Nanobody mutations against a PemK/MazF family toxin

The nanobody covered a surface of the toxin made up of short strands, an acidic, glycine-rich loop and a second loop containing histidine and proline. The target was a type II toxin-antitoxin system PemK/MazF family toxin from a Gemmatimonadota bacterium, possibly one domain of the full protein. All structures and binding effects described here were computed, not measured.

Target sequence: MRQFDDDRGDPWVASVAEEDGGDYKGRFYLVLEGGGANRGHPAVALTDVRWNSLKTARRTLGTMSGVELRRRLRSALGRSRAP

Starting nanobody sequence: QVQLVESGGGLVQAGDSLRLSCAASGRTSSILYIAWFRQAPGKEREFVAAISWRLGITYYADSVRGRFTISKDNAKNTVNLRMNSLKSEDTAIYYCAALVYNDGPISFDESNFDYWGQGTQVTVSS

A model of the two together, with the target as the first chain:
């Protein structure tokens, strides 16, 4: 798991989930879940960020910056280029 | 590839408490949410509460907020629904359901839940 704040200062947690179905490469993907003021929002699946194993996913997630995580969150939620 | 089994339903009086359990097995690593839904006779199935499988973040329908508590026992892969201050309006079949990612926006609409338990009856008499 990896905690970060969004652009509003609200906390989010990044974690790794496994897709349902068969055993295939790239089935592990990034999930963002909000806490605090974001409790009305279900998880955001970032399936363009994938890994072949849980071990690699956890290692990579541990090194991602908060800036990178906020950028990905912003893109997934709004699909807009904020001013 | 997820199996869910509910337990704990029964007949109680208004004002009583009851605890439902949902045991999950199979590929539980794919679960994003466990939710409880309920269906009263002649009505559509409605959302009750949900819990994030990984983080334990909880969500409640307005009709149960403050009375019901959803929680997860990670050691047993079990999700519990503690129902306090029960009313006759809470009478329904309660279903446990699992949301896995399936290429769409994640929401607590029942159509997004791929796996369902058999249901457990809760009856609240006055």
């Amino acid at each position: 798991m990896r905690q970060f704040d969004d652009d509003r200062g609200d906390p989010w947690v990044a974690s790794v989930a496994e897709e349902d179905g068969g055993d295939y490469k790239g089935r592990f993907y990034l999930v963002l879940e909000g806490g605090g003021a974001n409790r009305g929002h279900p998880a955001v699946a970032l399936t363009d960020v994938r890994w072949n194993s849980l071990k690699t996913a956890r290692r990579t997630l541990g090194t991602m910056s908060g800036v990178e995580l906020r950028r990905r969150l912003r893109s997934a939620l709004g699909r807009s280029r904020a001013p | 590839q997820v199996q869910l089994v509910e337990s704990g339903g029964g007949l109680v009086q208004a004002g009583d408490s009851l605890r439902l359990s949902c045991a999950a097995s199979g590929r539980t690593s794919s679960i994003l949410y466990i939710a409880w839904f309920r269906q009263a006779p002649g009505k559509e199935r409605e959302f009750v509460a949900a819990i994030s499988w990984r983080l334990g973040i909880t969500y409640y329908a307005d009709s149960v907020r403050g009375r019901f508590t959803i929680s997860k026992d990670n050691a047993k892969n079990t999700v519990n629904l503690r129902m306090n201050s029960l009313k006759s309006e809470d009478t329904a079949i309660y279903y446990c359901a699992a949301l896995v990612y399936n290429d769409g926006p994640i929401s607590f609409d029942e159509s997004n839940f791929d796996y369902w338990g058999q249901g457990t009856q809760v009856t609240v008499s006055s």

Residues were numbered sequentially along each chain, without an antibody numbering scheme. In the starting model, CDR1 and CDR3 both met the target's acidic loop around D20, CDR2 lay against the strands carrying V13, V16 and E33, and all three reached the target segment from R39 to A43. Each design was built on, and compared with, the best design so far, called the parent.

The binder mutation L55H, in CDR2, was computed to be strongly unfavorable. The leucine had rested against target M1, V13 and E33, whereas the histidine variant could not be placed reliably on the target. A polar, rigid ring was probably a poor substitute for an aliphatic side chain beside methionine and valine.

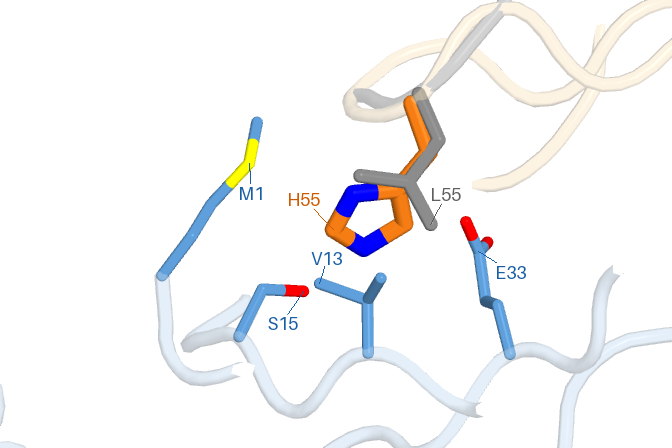
L55H near target M1, V13, S15 and E33, with the variant overlaid on the parent's pose, the old side chain in gray, the new one in orange and target residues in blue. Throughout, dashed lines are the polar contacts of just the one model drawn; the text goes by what most predictions agree on, which may be fewer bonds.

Y59F, also in CDR2, gave a predicted loss. The tyrosine had lain against target R39 and G40 and hydrogen-bonded to the backbone of H41. Phenylalanine kept the ring but lacked the hydroxyl, which may have mattered in this parent, since the variant's binding mode became uncertain.

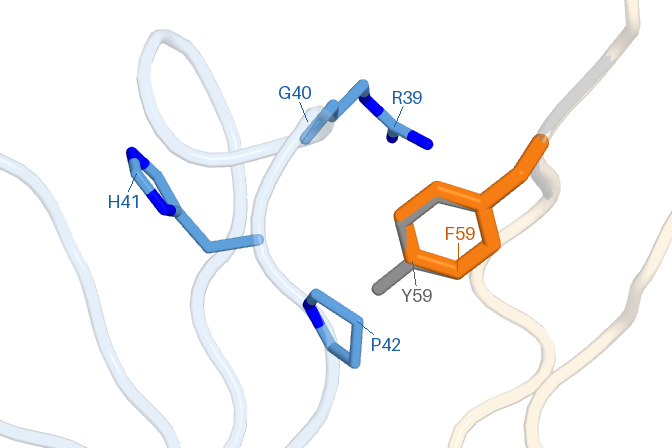
Y59F overlaid on the parent's pose, with target R39, G40, H41 and P42.

With R54Y in CDR2, the modelled interaction became much weaker. The arginine had contacted target V16 and A17 and hydrogen-bonded to the V16 backbone. No dependable complex emerged with tyrosine, whose stiff ring may have been unable to follow the strand as a long, flexible side chain could.

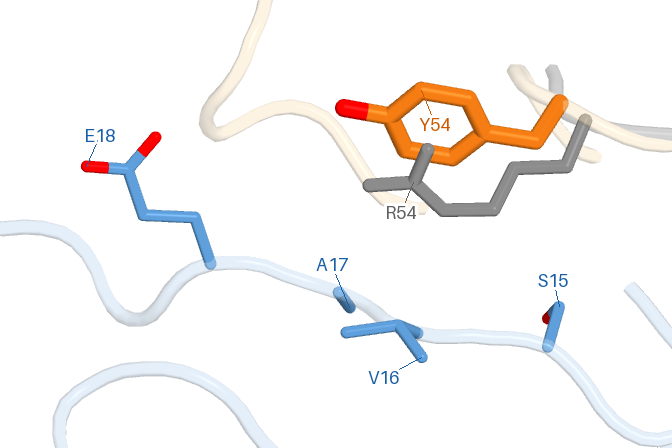
R54Y beside target S15, V16, A17 and E18.

The CDR1 mutation L32F ranked far lower than the parent. The leucine had only grazed target A17, Y29, V31 and E33, and the variant had no well-defined position on the target. Such light contact explained little, although there may have been too little room for an aromatic ring.

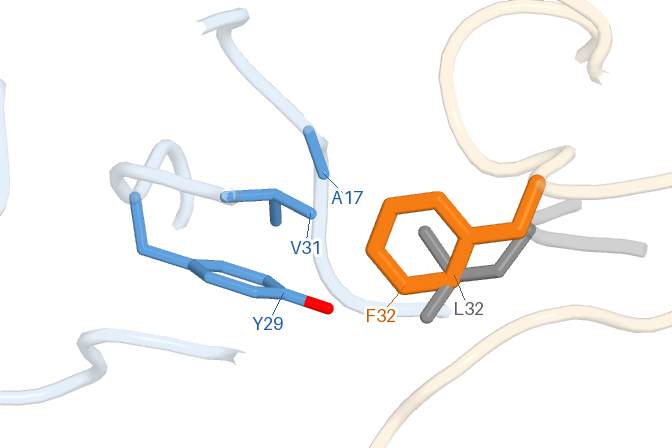
L32F with target A17, Y29 and V31.

At the next CDR1 position, Y33K produced a large predicted loss. The tyrosine had covered target P42 and A43 and formed a hydrogen bond to the A43 backbone. With lysine, the docking was unreliable. A flat ring likely suited these small nonpolar residues better than a charged chain, even with target E33 nearby.

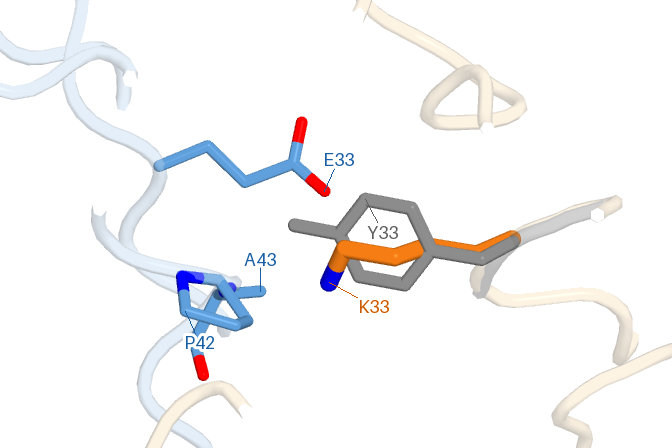
Y33K superimposed on the parent's pose, near target E33, P42 and A43.

The design carrying S52G in CDR2 was expected to be a much weaker binder. The serine had hydrogen-bonded to target E33, and the glycine variant did not settle into a clear binding mode. Glycine offered no hydroxyl to the carboxylate and may also have loosened the loop.

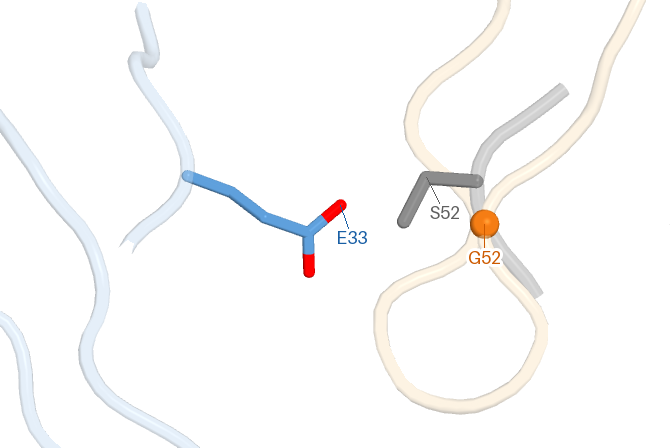
S52G and target E33.

In CDR3, Y101T was computed to be highly unfavorable. The tyrosine had spanned target Y29, A45 and T47, but no trustworthy arrangement was found with threonine. The shorter side chain retained a hydroxyl yet probably could not cover the same patch.

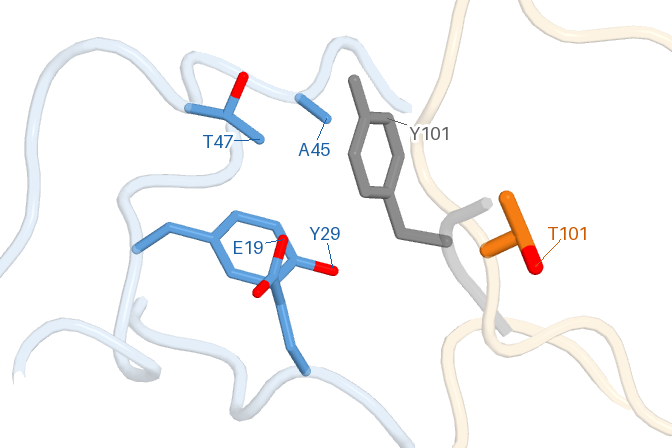
Y101T overlaid on the parent's pose, with target E19, Y29, A45 and T47.

Y115N, in CDR3, left the predicted binding about unchanged. The tyrosine had leaned on target D20 and hydrogen-bonded to it, while asparagine made no lasting contact. Elsewhere, binder Y59 reached target P42, Y101 reached E19, and D103 bonded to the T47 backbone. In exchange, binder Y33 lost its bond to the A43 backbone, Y101 left A45, and I106 left P42. These shifts may have balanced out, and the parent was retained.

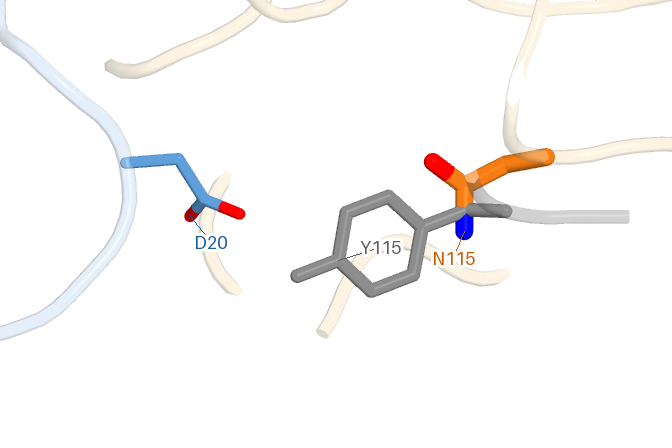
Y115N and target D20.

Y101G ranked far below the parent. It removed the CDR3 side chain that had lain across target Y29, A45 and T47, and the complex was no longer well defined. As with threonine, lost surface coverage was a likely cause, here perhaps compounded by a more flexible backbone.

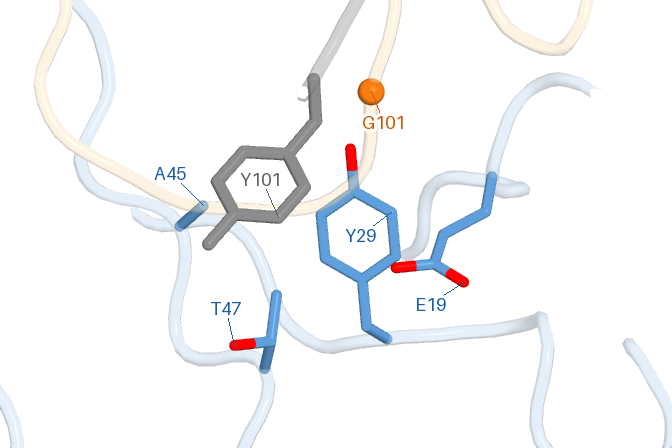
Y101G superimposed on the parent's pose, near target E19, Y29, A45 and T47.

Y101H made the modelled interaction much weaker. Histidine supplied an aromatic ring where tyrosine had met target Y29, A45 and T47, but the variant could not be positioned with confidence. Together, the three substitutions suggested that this patch needed the reach and nonpolar area of the larger ring.

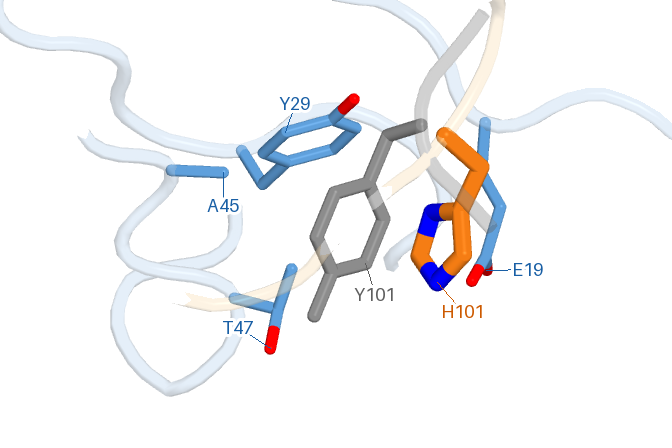
Y101H beside target E19, Y29, A45 and T47.

For S30N in CDR1, the result was a large predicted loss. The serine had sat against target D20, and the asparagine variant's placement was uncertain. The bulkier amide may have crowded the acidic loop, though the serine's modest contact did not account for so large an effect.

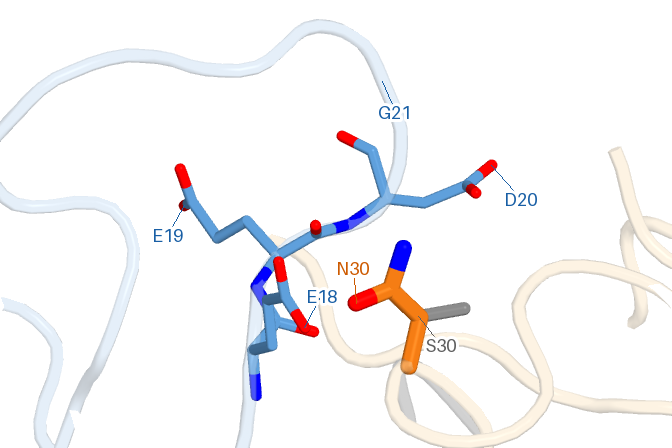
S30N overlaid on the parent's pose, with target E18, E19, D20 and G21.

The CDR3 mutation I106L was expected to yield a far weaker binder. Isoleucine had fitted against target P42 and A43, whereas leucine gave no reliable binding geometry. Because the two are equal in size and similarly hydrophobic, the position of the branch probably mattered, either for the fit or for the shape of the loop.

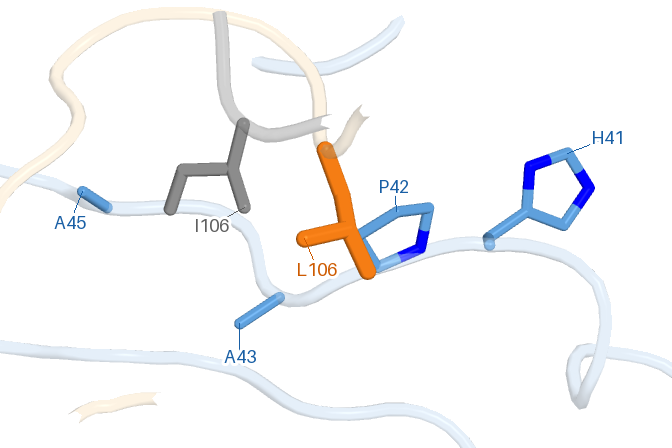
I106L superimposed on the parent's pose, near target H41, P42, A43 and A45.

The combination R27Q/R54W/Y59Q, spanning CDR1 and CDR2, ranked far lower. Binder R27 had lain along target E18, formed a salt bridge with it and hydrogen-bonded to the backbones of E19, G21 and G22, despite the like charge of the target's own R27 nearby. Glutamine removed the positive charge facing this acidic loop. The other mutations replaced the binder residues that had bonded to the target backbone at V16 and H41. The complex became poorly defined, and no single mutation could be blamed.

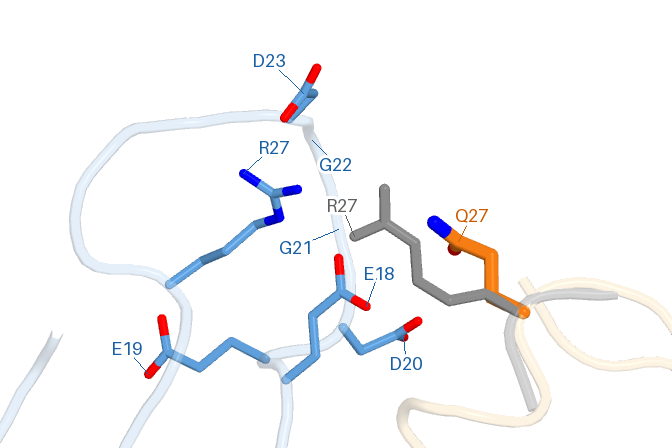
R27Q overlaid on the parent's pose, with target E18, E19, D20, G21, G22, D23 and R27.

S29T, in CDR1, was computed to be favorable. The serine had touched target E18 and hydrogen-bonded to it. Threonine kept a hydrogen bond to E18 and added one between the two backbones. Its branched side chain may have held the loop in a conformation suited to pairing with the end of the target strand. This design became the parent.

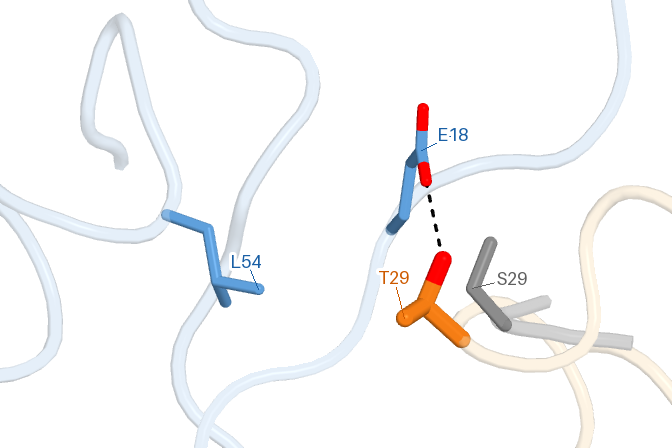
S29T with target E18 and L54.

Y59F/N102T/D103G gave a predicted gain over the new parent. In that parent, binder Y59 had hydrogen-bonded to the backbone of target R39, whereas F59 rested against G40. CDR3 positions 102 and 103 made no persistent target contact before or after. Removing an aspartate might have eased repulsion from the acidic surface, or the loop might have adjusted, but the contacts did not explain the gain. Y59F alone had been unfavorable in the starting design, so its effect may have depended on context. All three mutations were carried forward, with none credited individually.

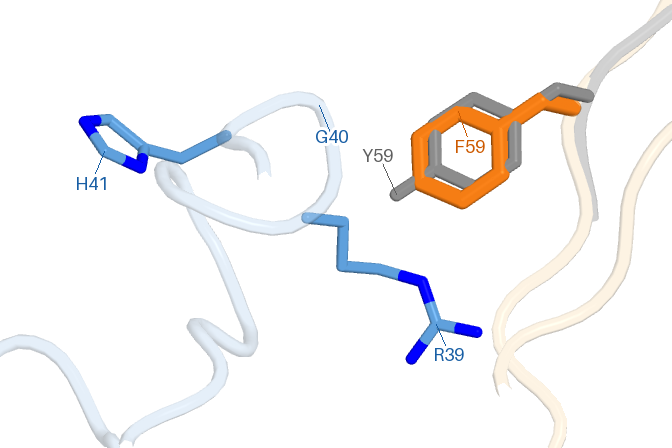
Y59F beside target R39, G40 and H41.

With D114N in CDR3, the modelled interaction became stronger. Neither aspartate nor asparagine engaged the target consistently, and binder S30 lost its contact with target D20. Direct contacts therefore offered no explanation. Removing a negative charge may have reduced longer-range repulsion from the acidic loop, which the neighboring binder Y115 touched. The mutation was kept.

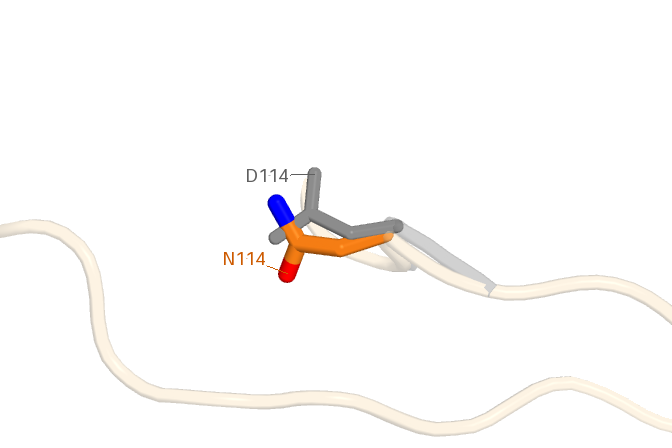
D114N, with no target residue close enough to be drawn.

The best design overall was S29T/Y59F/N102T/D103G/D114N. It was expected to be a much stronger binder than the starting nanobody, and its interface was predicted with confidence.

Final nanobody sequence: QVQLVESGGGLVQAGDSLRLSCAASGRTTSILYIAWFRQAPGKEREFVAAISWRLGITFYADSVRGRFTISKDNAKNTVNLRMNSLKSEDTAIYYCAALVYTGGPISFDESNFNYWGQGTQVTVSS

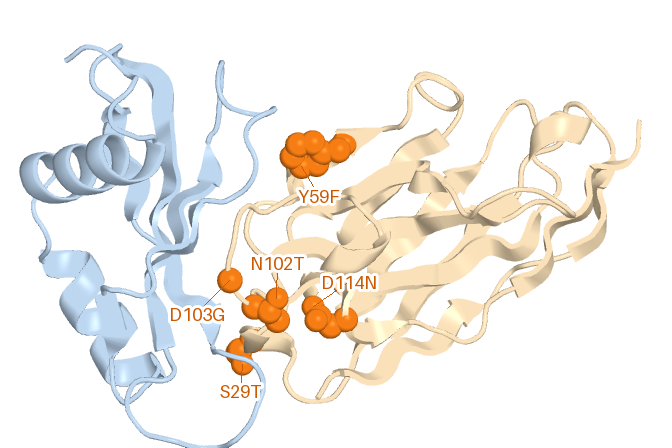
The final complex, with the target in pale blue, the binder in pale orange and side chains that differ from the start as orange spheres.

Overall, the predictions favored a binder that met the target's acidic residues with positive charge and hydrogen bond donors. In the final model, binder R27 formed salt bridges with target E18 and D23 and bonded to the loop backbone, although its role was never tested alone. Threonine at binder position 29 paired with target E18, serine at 52 with E33, and arginine at 54 with the V16 backbone. Designs with fewer aspartates in CDR3 also ranked higher, though charge was only an inferred cause.

On the less polar patches, the predictions favored closely fitted side chains: binder L32 against target V31, L55 against M1 and V13, Y33 and I106 around P42 and A43, and Y101 across Y29, A45 and T47. Binder Y115 could be replaced by asparagine without a predicted cost, and phenylalanine at 59 was accommodated alongside other mutations. The changes to avoid were smaller residues at binder positions 52 and 101, bulkier ones at 30 and 32, tyrosine at 54, lysine at 33, histidine at 55, and even leucine in place of isoleucine at 106.